# A nanobody against Corynebacterium deoxyribose-phosphate aldolase

A tyrosine, flanked by a glutamate and a proline, stands out on a loop of the target, deoxyribose-phosphate aldolase from Corynebacterium (possibly just one domain of it). Nearby loops offer acidic side chains and small hydrophobic patches. Every structure and binding effect described here is predicted by computation, not measured.

Target sequence: MEEVRSQSAGQHRVLVSPHHVLAAEGAEHVIAVAGYPTGRHHSLVKAAEARLAVQSGAAEVWVAVDALLGDATSLLSELVTLREACPLPVRLGLILPEYPALPVVEYVRAAEQAGYQCLIETGSVVSDDEAPDTQLSIESL

Starting nanobody: EVQLVESGGGLVQTGDSLRLSCAASGSGVIIYNMAWFRQAPGKQRELVARVSGDGSTTYADFAKVRFTISRDTAKQTVYLQMSSLRPEDTAVYYCAVRVRLNAYWGQGTQVTVSS

Computed backbone of the complex, before any changes:
Amino acid sequence: MEEVRSQSAGQHRVLVSPHHVLAAEGAEHVIAVAGYPTGRHHSLVKAAEARLAVQSGAAEVWVAVDALLGDATSLLSELVTLREACPLPVRLGLILPEYPALPVVEYVRAAEQAGYQCLIETGSVVSDDEAPDTQLSIESL
Amino acid sequence: EVQLVESGGGLVQTGDSLRLSCAASGSGVIIYNMAWFRQAPGKQRELVARVSGDGSTTYADFAKVRFTISRDTAKQTVYLQMSSLRPEDTAVYYCAVRVRLNAYWGQGTQVTVSS
Repeated sequence: MEEVRSQSAGQHRVLVSPHHVLAAEGAEHVIAVAGYPTGRHHSLVKAAEARLAVQSGAAEVWVAVDALLGDATSLLSELVTLREACPLPVRLGLILPEYPALPVVEYVRAAEQAGYQCLIETGSVVSDDEAPDTQLSIESL
Repeated sequence: EVQLVESGGGLVQTGDSLRLSCAASGSGVIIYNMAWFRQAPGKQRELVARVSGDGSTTYADFAKVRFTISRDTAKQTVYLQMSSLRPEDTAVYYCAVRVRLNAYWGQGTQVTVSS
């Protein structure tokens, strides 16, 4: 089980494995991960675990993708698959790989096109740099 | 634009040591997040070691005992000290850095370990 509290905008949020969504009862907003940490699962497997997490009470799902994926069209196709498995009002976030094969702009574009709400950055970032140019919110994991 | 220059690869024998170096330039900012990856023929590229912004290090299981990553922030250079090399370490080794969430990759340096 993976459980993380987030301190954002007056909302008590809990990040959990999709298997443990019901155990997070009492949280105001449950976020489940799908395909985490490796992102190296078939898209339909990620979609199934995301859908089950939503059925168990998750209001948001953060999706991991394969960092080695070098094809922006395949990236978009996978994100759309997850969006279709978890229709609005479920919020979706894209977990950015730490050392991706694709430029960050491709991840941003795909998430925006697939109707995602946030990007999740990982790893240590030295703070005098700019966030990506996007309307999506930026979260940390 | 970010440029990465790797060096130190070559042909060596089992049990030898090598030190790989990778100098970064052109980013316009100080780079802290640096890593080494490798790719053997027919396999996917895999992490060898990374050093994070706070100086902490992470190693793949195969590397934990035999390899050491280090960083010289002033020279914008990352090193990989490889000891007790084995034939299974034969691969192209890639330097990688992060700038503003983007990964930048070197061209790779071949390490070949003969029996």

Numbering is sequential along each chain and follows no antibody scheme. The target's tyrosine is Tyr99, and the nanobody initially surrounds it with Ala35, Phe37, Ala96, Arg98, Ala103 and Trp105. Each candidate mutates the template, meaning the best nanobody so far, and is compared with it.

## CDR1 and the tyrosine pocket

The first candidate has glutamine in place of Asn33, which hydrogen-bonds to the backbone of target Ser124. It is predicted to bind far more weakly, and no reliable pose emerges. Glutamine keeps the amide but adds a carbon, so the bond may depend on asparagine's shorter reach.

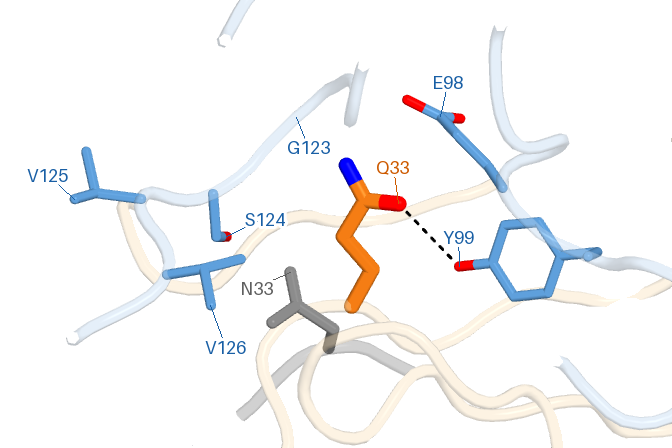
Glutamine (orange) in place of Asn33 (gray), with target residues in blue, including Tyr99 and Ser124. The close-ups each come from a single predicted structure, whose polar contacts are dashed; the description keeps to bonds found in a majority of the models.

Next comes threonine in place of Ala96, a CDR3 residue lying against target Tyr99. Computed binding drops steeply, leaving the complex without a dependable model. A branched, partly polar side chain probably crowds the ring where a methyl group fits.

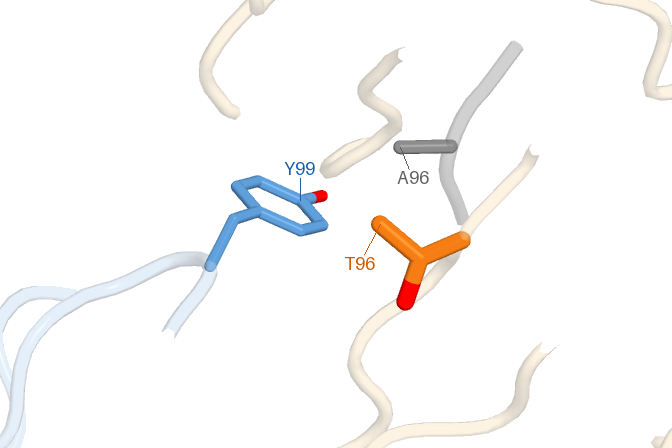
Threonine in place of Ala96, beside target Tyr99.

Phenylalanine in place of Tyr32 removes the hydroxyl from a ring that rests on target Val126. Predicted binding is about level, and the template stays. Phe32 makes no lasting contact, and the nanobody's Gln44 loses its hydrogen bond to target Arg40, so neither interaction seems to count for much.

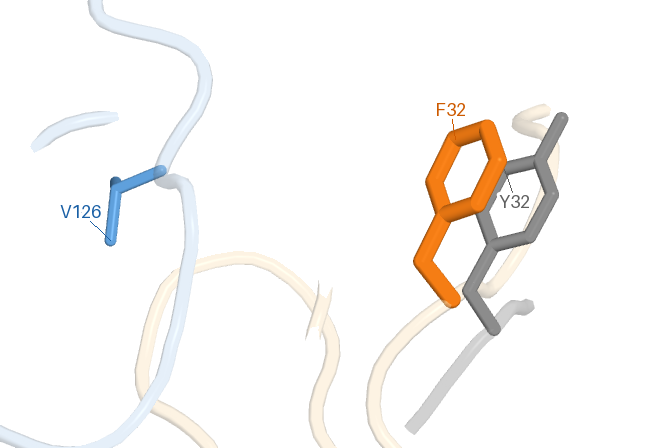
Phenylalanine in place of Tyr32, near target Val126.

Another candidate combines asparagine in place of Tyr32, tryptophan in place of Ala96 and isoleucine in place of Val97. Tyr32 meets target Val126, Ala96 sits against target Tyr99, and Val97 only grazes that ring. The result is far inferior by the score, with no trustworthy pose. Bulky tryptophan is a plausible cause, given the threonine result, but its effect is not isolated.

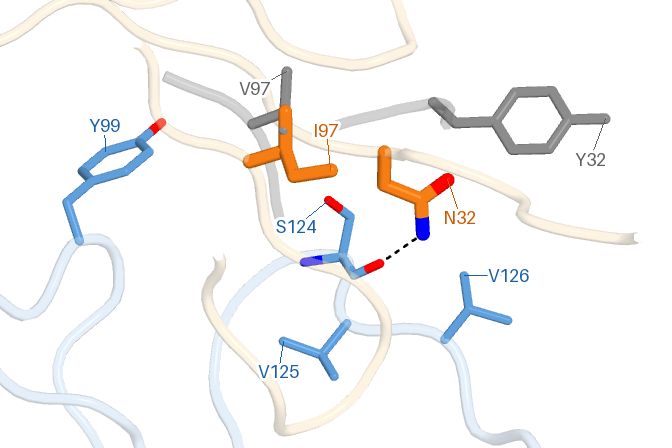
Asparagine in place of Tyr32 and isoleucine in place of Val97, with target Tyr99 and Val126.

## CDR3 and the acidic loops

Tyrosine in place of Ala35, tyrosine in place of Arg98 and lysine in place of Arg100 arrive together. Ala35 touches target Tyr99, while Arg100 skims target Asp129 and Glu130. Arg98 lies along target Glu98 and Tyr99, forms a salt bridge with that glutamate, and hydrogen-bonds to the backbone of target Glu98 and Thr122. This candidate is a much poorer predicted binder and cannot be placed with confidence. Lost charge pairing and a crowded pocket could both contribute.

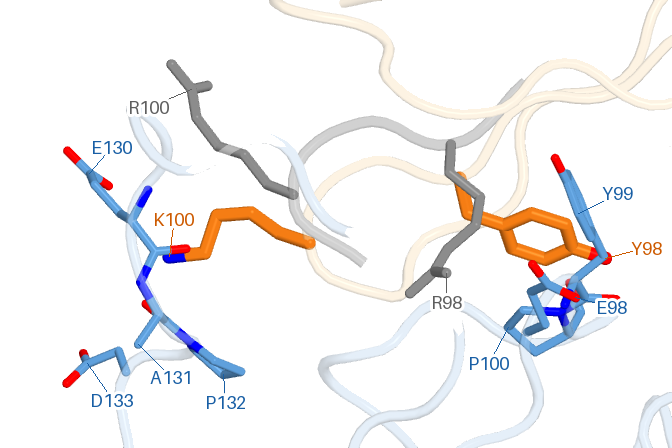
Lysine in place of Arg100 and tyrosine in place of Arg98, overlaid on the template's pose near target Glu98, Tyr99 and Glu130.

The following candidate has serine in place of Ala35, asparagine in place of Arg100 and valine in place of Leu101. Besides the Ala35 and Arg100 contacts just described, this involves Leu101's packing against target Val104 and Pro132. Computed binding goes down sharply, and the pose is uncertain. Serine adds polarity beside the tyrosine ring and valine shortens a hydrophobic contact, either of which might be costly.

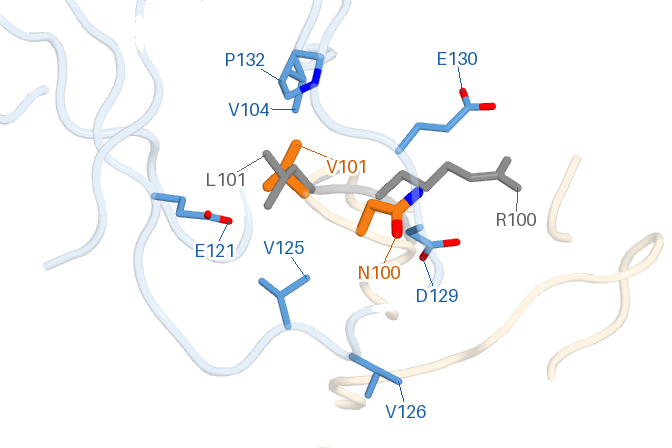
Valine in place of Leu101 and asparagine in place of Arg100, overlaid on the template's pose near target Val104, Glu130 and Pro132.

Leucine in place of Tyr32, on target Val126, is then joined by lysine in place of the lightly engaged Arg100 and valine in place of Asn102. Asn102 leans on target Val104 and hydrogen-bonds to its backbone. The candidate is predicted to bind much more weakly, with no settled placement. Valine's side chain cannot form that bond, though the other mutations may share the blame.

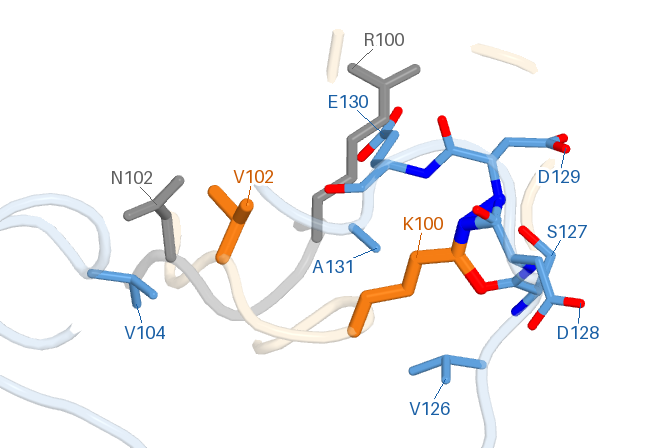
Lysine in place of Arg100 and valine in place of Asn102, with target Val104, Asp129 and Glu130.

Arginine in place of Leu101 alters the residue against target Val104 and Pro132 on its own. Computed binding goes up, and this candidate becomes the template. Arg101 keeps both contacts, packs against target Glu121 and forms a salt bridge with it, and hydrogen-bonds to the backbone of target Glu130. Its hydrocarbon stem apparently does leucine's job while its charged tip reaches new partners, outweighing the lost contact between nanobody Trp105 and target Tyr99.

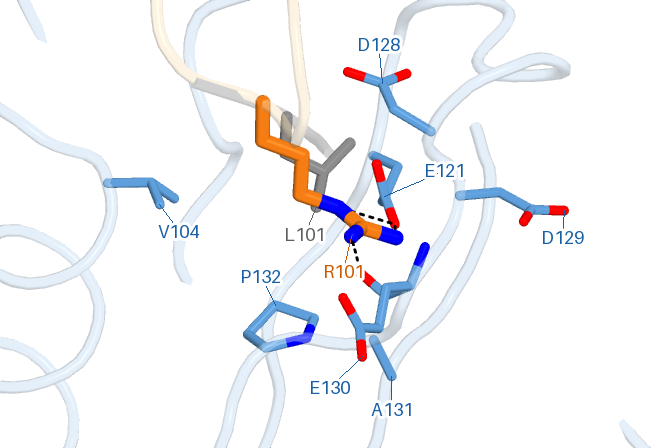
Arginine in place of Leu101, among target Val104, Glu121, Glu130 and Pro132.

One candidate carries arginine in place of Asn33, leucine in place of Ala96 and proline in place of Arg100. In the current template, Asn33's backbone hydrogen-bonds to target Tyr99 and Ala96 abuts the ring. Arg100 rests on target Asp128 and bonds to it through its own backbone. By the score the candidate is greatly inferior, and it lacks a credible pose. Larger residues may overfill the pocket, and proline removes a backbone NH and restricts the loop.

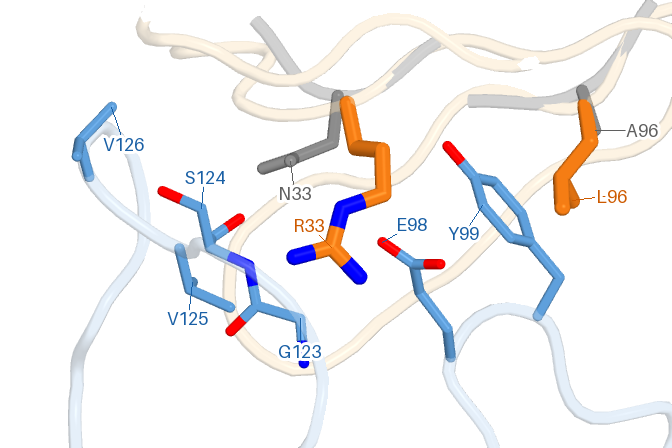
Arginine in place of Asn33 and leucine in place of Ala96, overlaid on the template's pose near target Tyr99 and Ser124.

## The rim: CDR2 and the tip of CDR3

Leucine in place of Asp54 changes a CDR2 residue that scarcely reaches target Ser124. It makes a far poorer predicted binder, with no dependable pose. So faint a contact does not explain this; the aspartate may help shape the CDR2 turn.

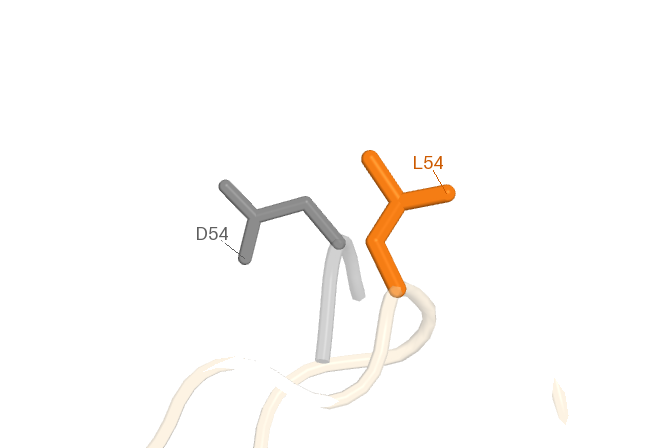
Leucine in place of Asp54, overlaid on the template's pose, with no target residue near enough to draw.

Next are valine in place of Met34, serine in place of Gly53 and asparagine in place of Arg100. Met34's backbone hydrogen-bonds to target Tyr99, Gly53 brushes target Ser124 and Val126, and Arg100 engages target Asp128. The candidate is predicted to bind more tightly, and all three mutations enter the template.

Val34 keeps the backbone bond, and Ser53 remains marginal. Asn100 bonds through its backbone to target Asp129 and through its side chain to the backbone of target Glu130. The nanobody's Arg45 also gains packing on target Leu68, as does its Arg98 on target Gly123. A better fit to the acidic loop is plausible, but Asn100 cannot take sole credit, and it also appeared in a much weaker predicted binder.

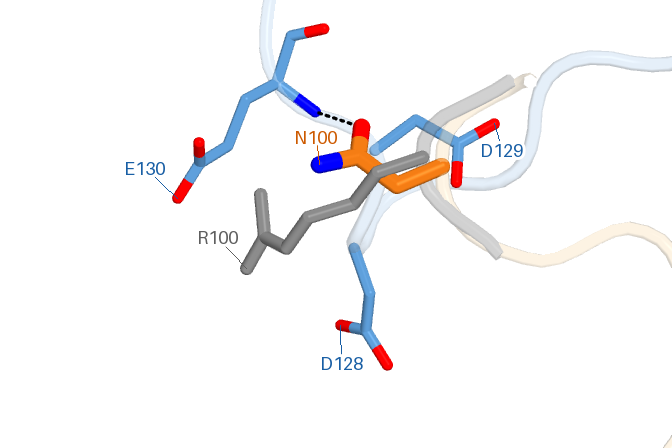
Asparagine in place of Arg100, beside target Asp128, Asp129 and Glu130.

Arginine in place of Asn100 and leucine in place of Arg101 restore two starting residues, alongside serine in place of Ala103. Asn100 and Arg101 hold the target's Asp129–Pro132 stretch, Arg101 also meets target Val104 and Glu121, and Ala103 touches target Tyr99 and Pro100. Computed binding falls a long way, and no pose is convincing. Giving up Arg101's salt bridge probably matters, and serine may suit the two rings poorly.

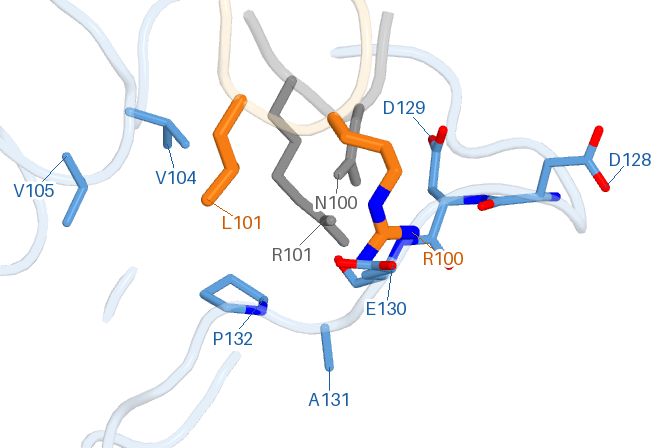
Leucine in place of Arg101 and arginine in place of Asn100, overlaid on the template's pose near target Val104, Glu130 and Pro132.

## Around the tyrosine and serine loops

Lysine in place of Arg98 keeps the positive charge. The arginine now lies against target Glu98, Tyr99 and Gly123, hydrogen-bonds to the backbone of that Glu98, and forms a salt bridge with target Glu121. The candidate is far inferior by the score. Lys98 retains only the packing on target Glu98 and Tyr99, suggesting that arginine's longer reach and broad guanidinium group are needed to serve several partners.

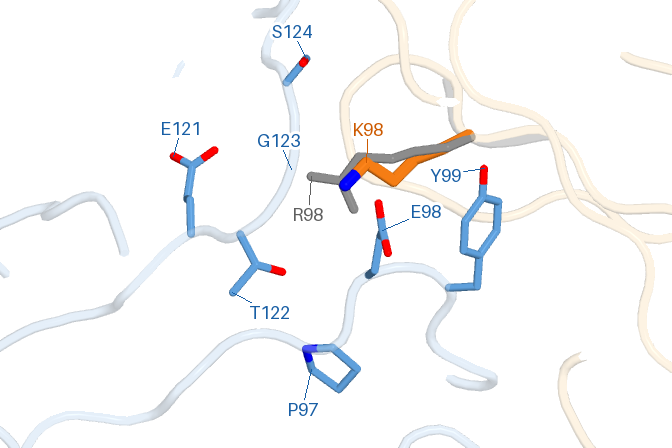
Lysine in place of Arg98, with target Glu98, Tyr99, Glu121 and Gly123.

With proline in place of Ala103, the mutation falls on a residue against target Tyr99 and Pro100. Much weaker binding is predicted. Pro103 keeps both contacts, but nanobody Arg98 loses its salt bridge to target Glu121 and its packing on target Gly123. The rigid ring may shift CDR3 enough to misplace that arginine.

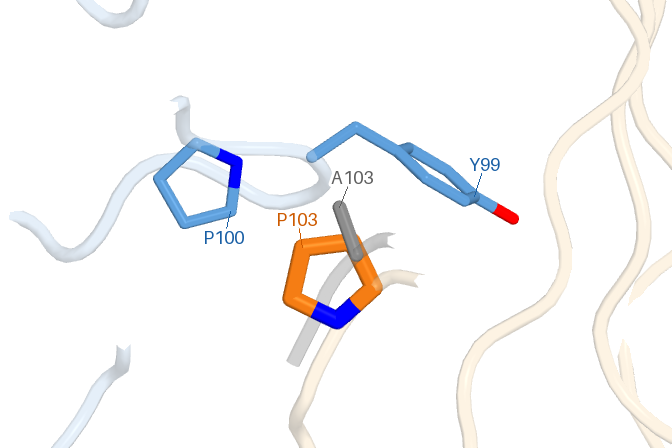
Proline in place of Ala103, beside target Tyr99 and Pro100.

Asparagine in place of Ser53 enlarges a residue on the fringe of target Ser124 and Val126. Computed binding is essentially unchanged, so serine stays. Asn53 does pack against target Val126, but this peripheral contact seems to add little.

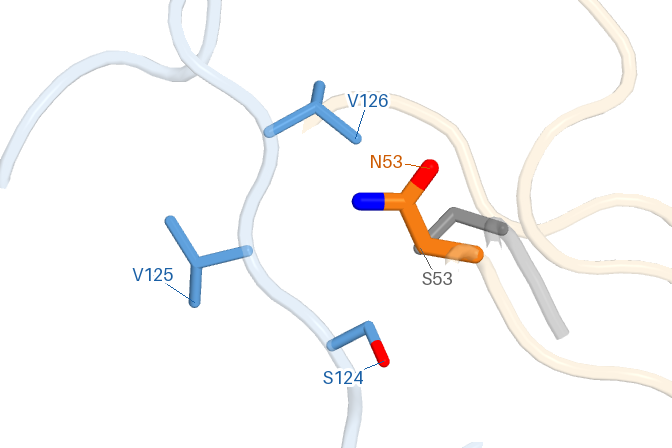
Asparagine in place of Ser53, near target Ser124 and Val126.

## The whole interface

The best design carries valine in place of Met34, serine in place of Gly53, asparagine in place of Arg100 and arginine in place of Leu101. It is predicted to bind far more tightly than the starting nanobody, with moderate confidence in its modelled interface.

Final nanobody: EVQLVESGGGLVQTGDSLRLSCAASGSGVIIYNVAWFRQAPGKQRELVARVSSDGSTTYADFAKVRFTISRDTAKQTVYLQMSSLRPEDTAVYYCAVRVNRNAYWGQGTQVTVSS

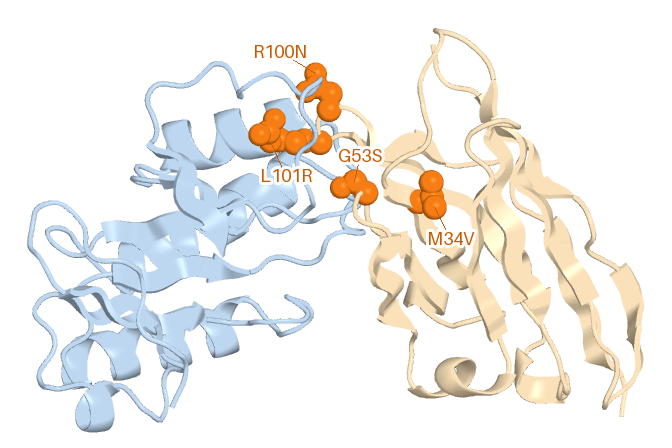
The final complex, with the target pale blue, the nanobody pale orange and side chains differing from the start as orange spheres.

The predictions favor a close fit around target Tyr99, with alanines at nanobody positions 35, 96 and 103 and the aromatic Phe37 and Trp105 alongside. They favor arginine at 98 and 101 to pair with target Glu121, with Arg101 also covering target Val104 and Pro132. The nanobody's Arg50 pairs with target Glu98, though it is never varied. Short amides at nanobody positions 33, 100 and 102 bond to the target backbone, with only Asn33 tested alone.

Nanobody positions 32 and 53 tolerate the conservative single mutations tried. The predictions argue against extra bulk at 96, a longer side chain at 33, lysine at 98, proline at 103 and leucine in place of Asp54, despite that residue's slight contact with the target.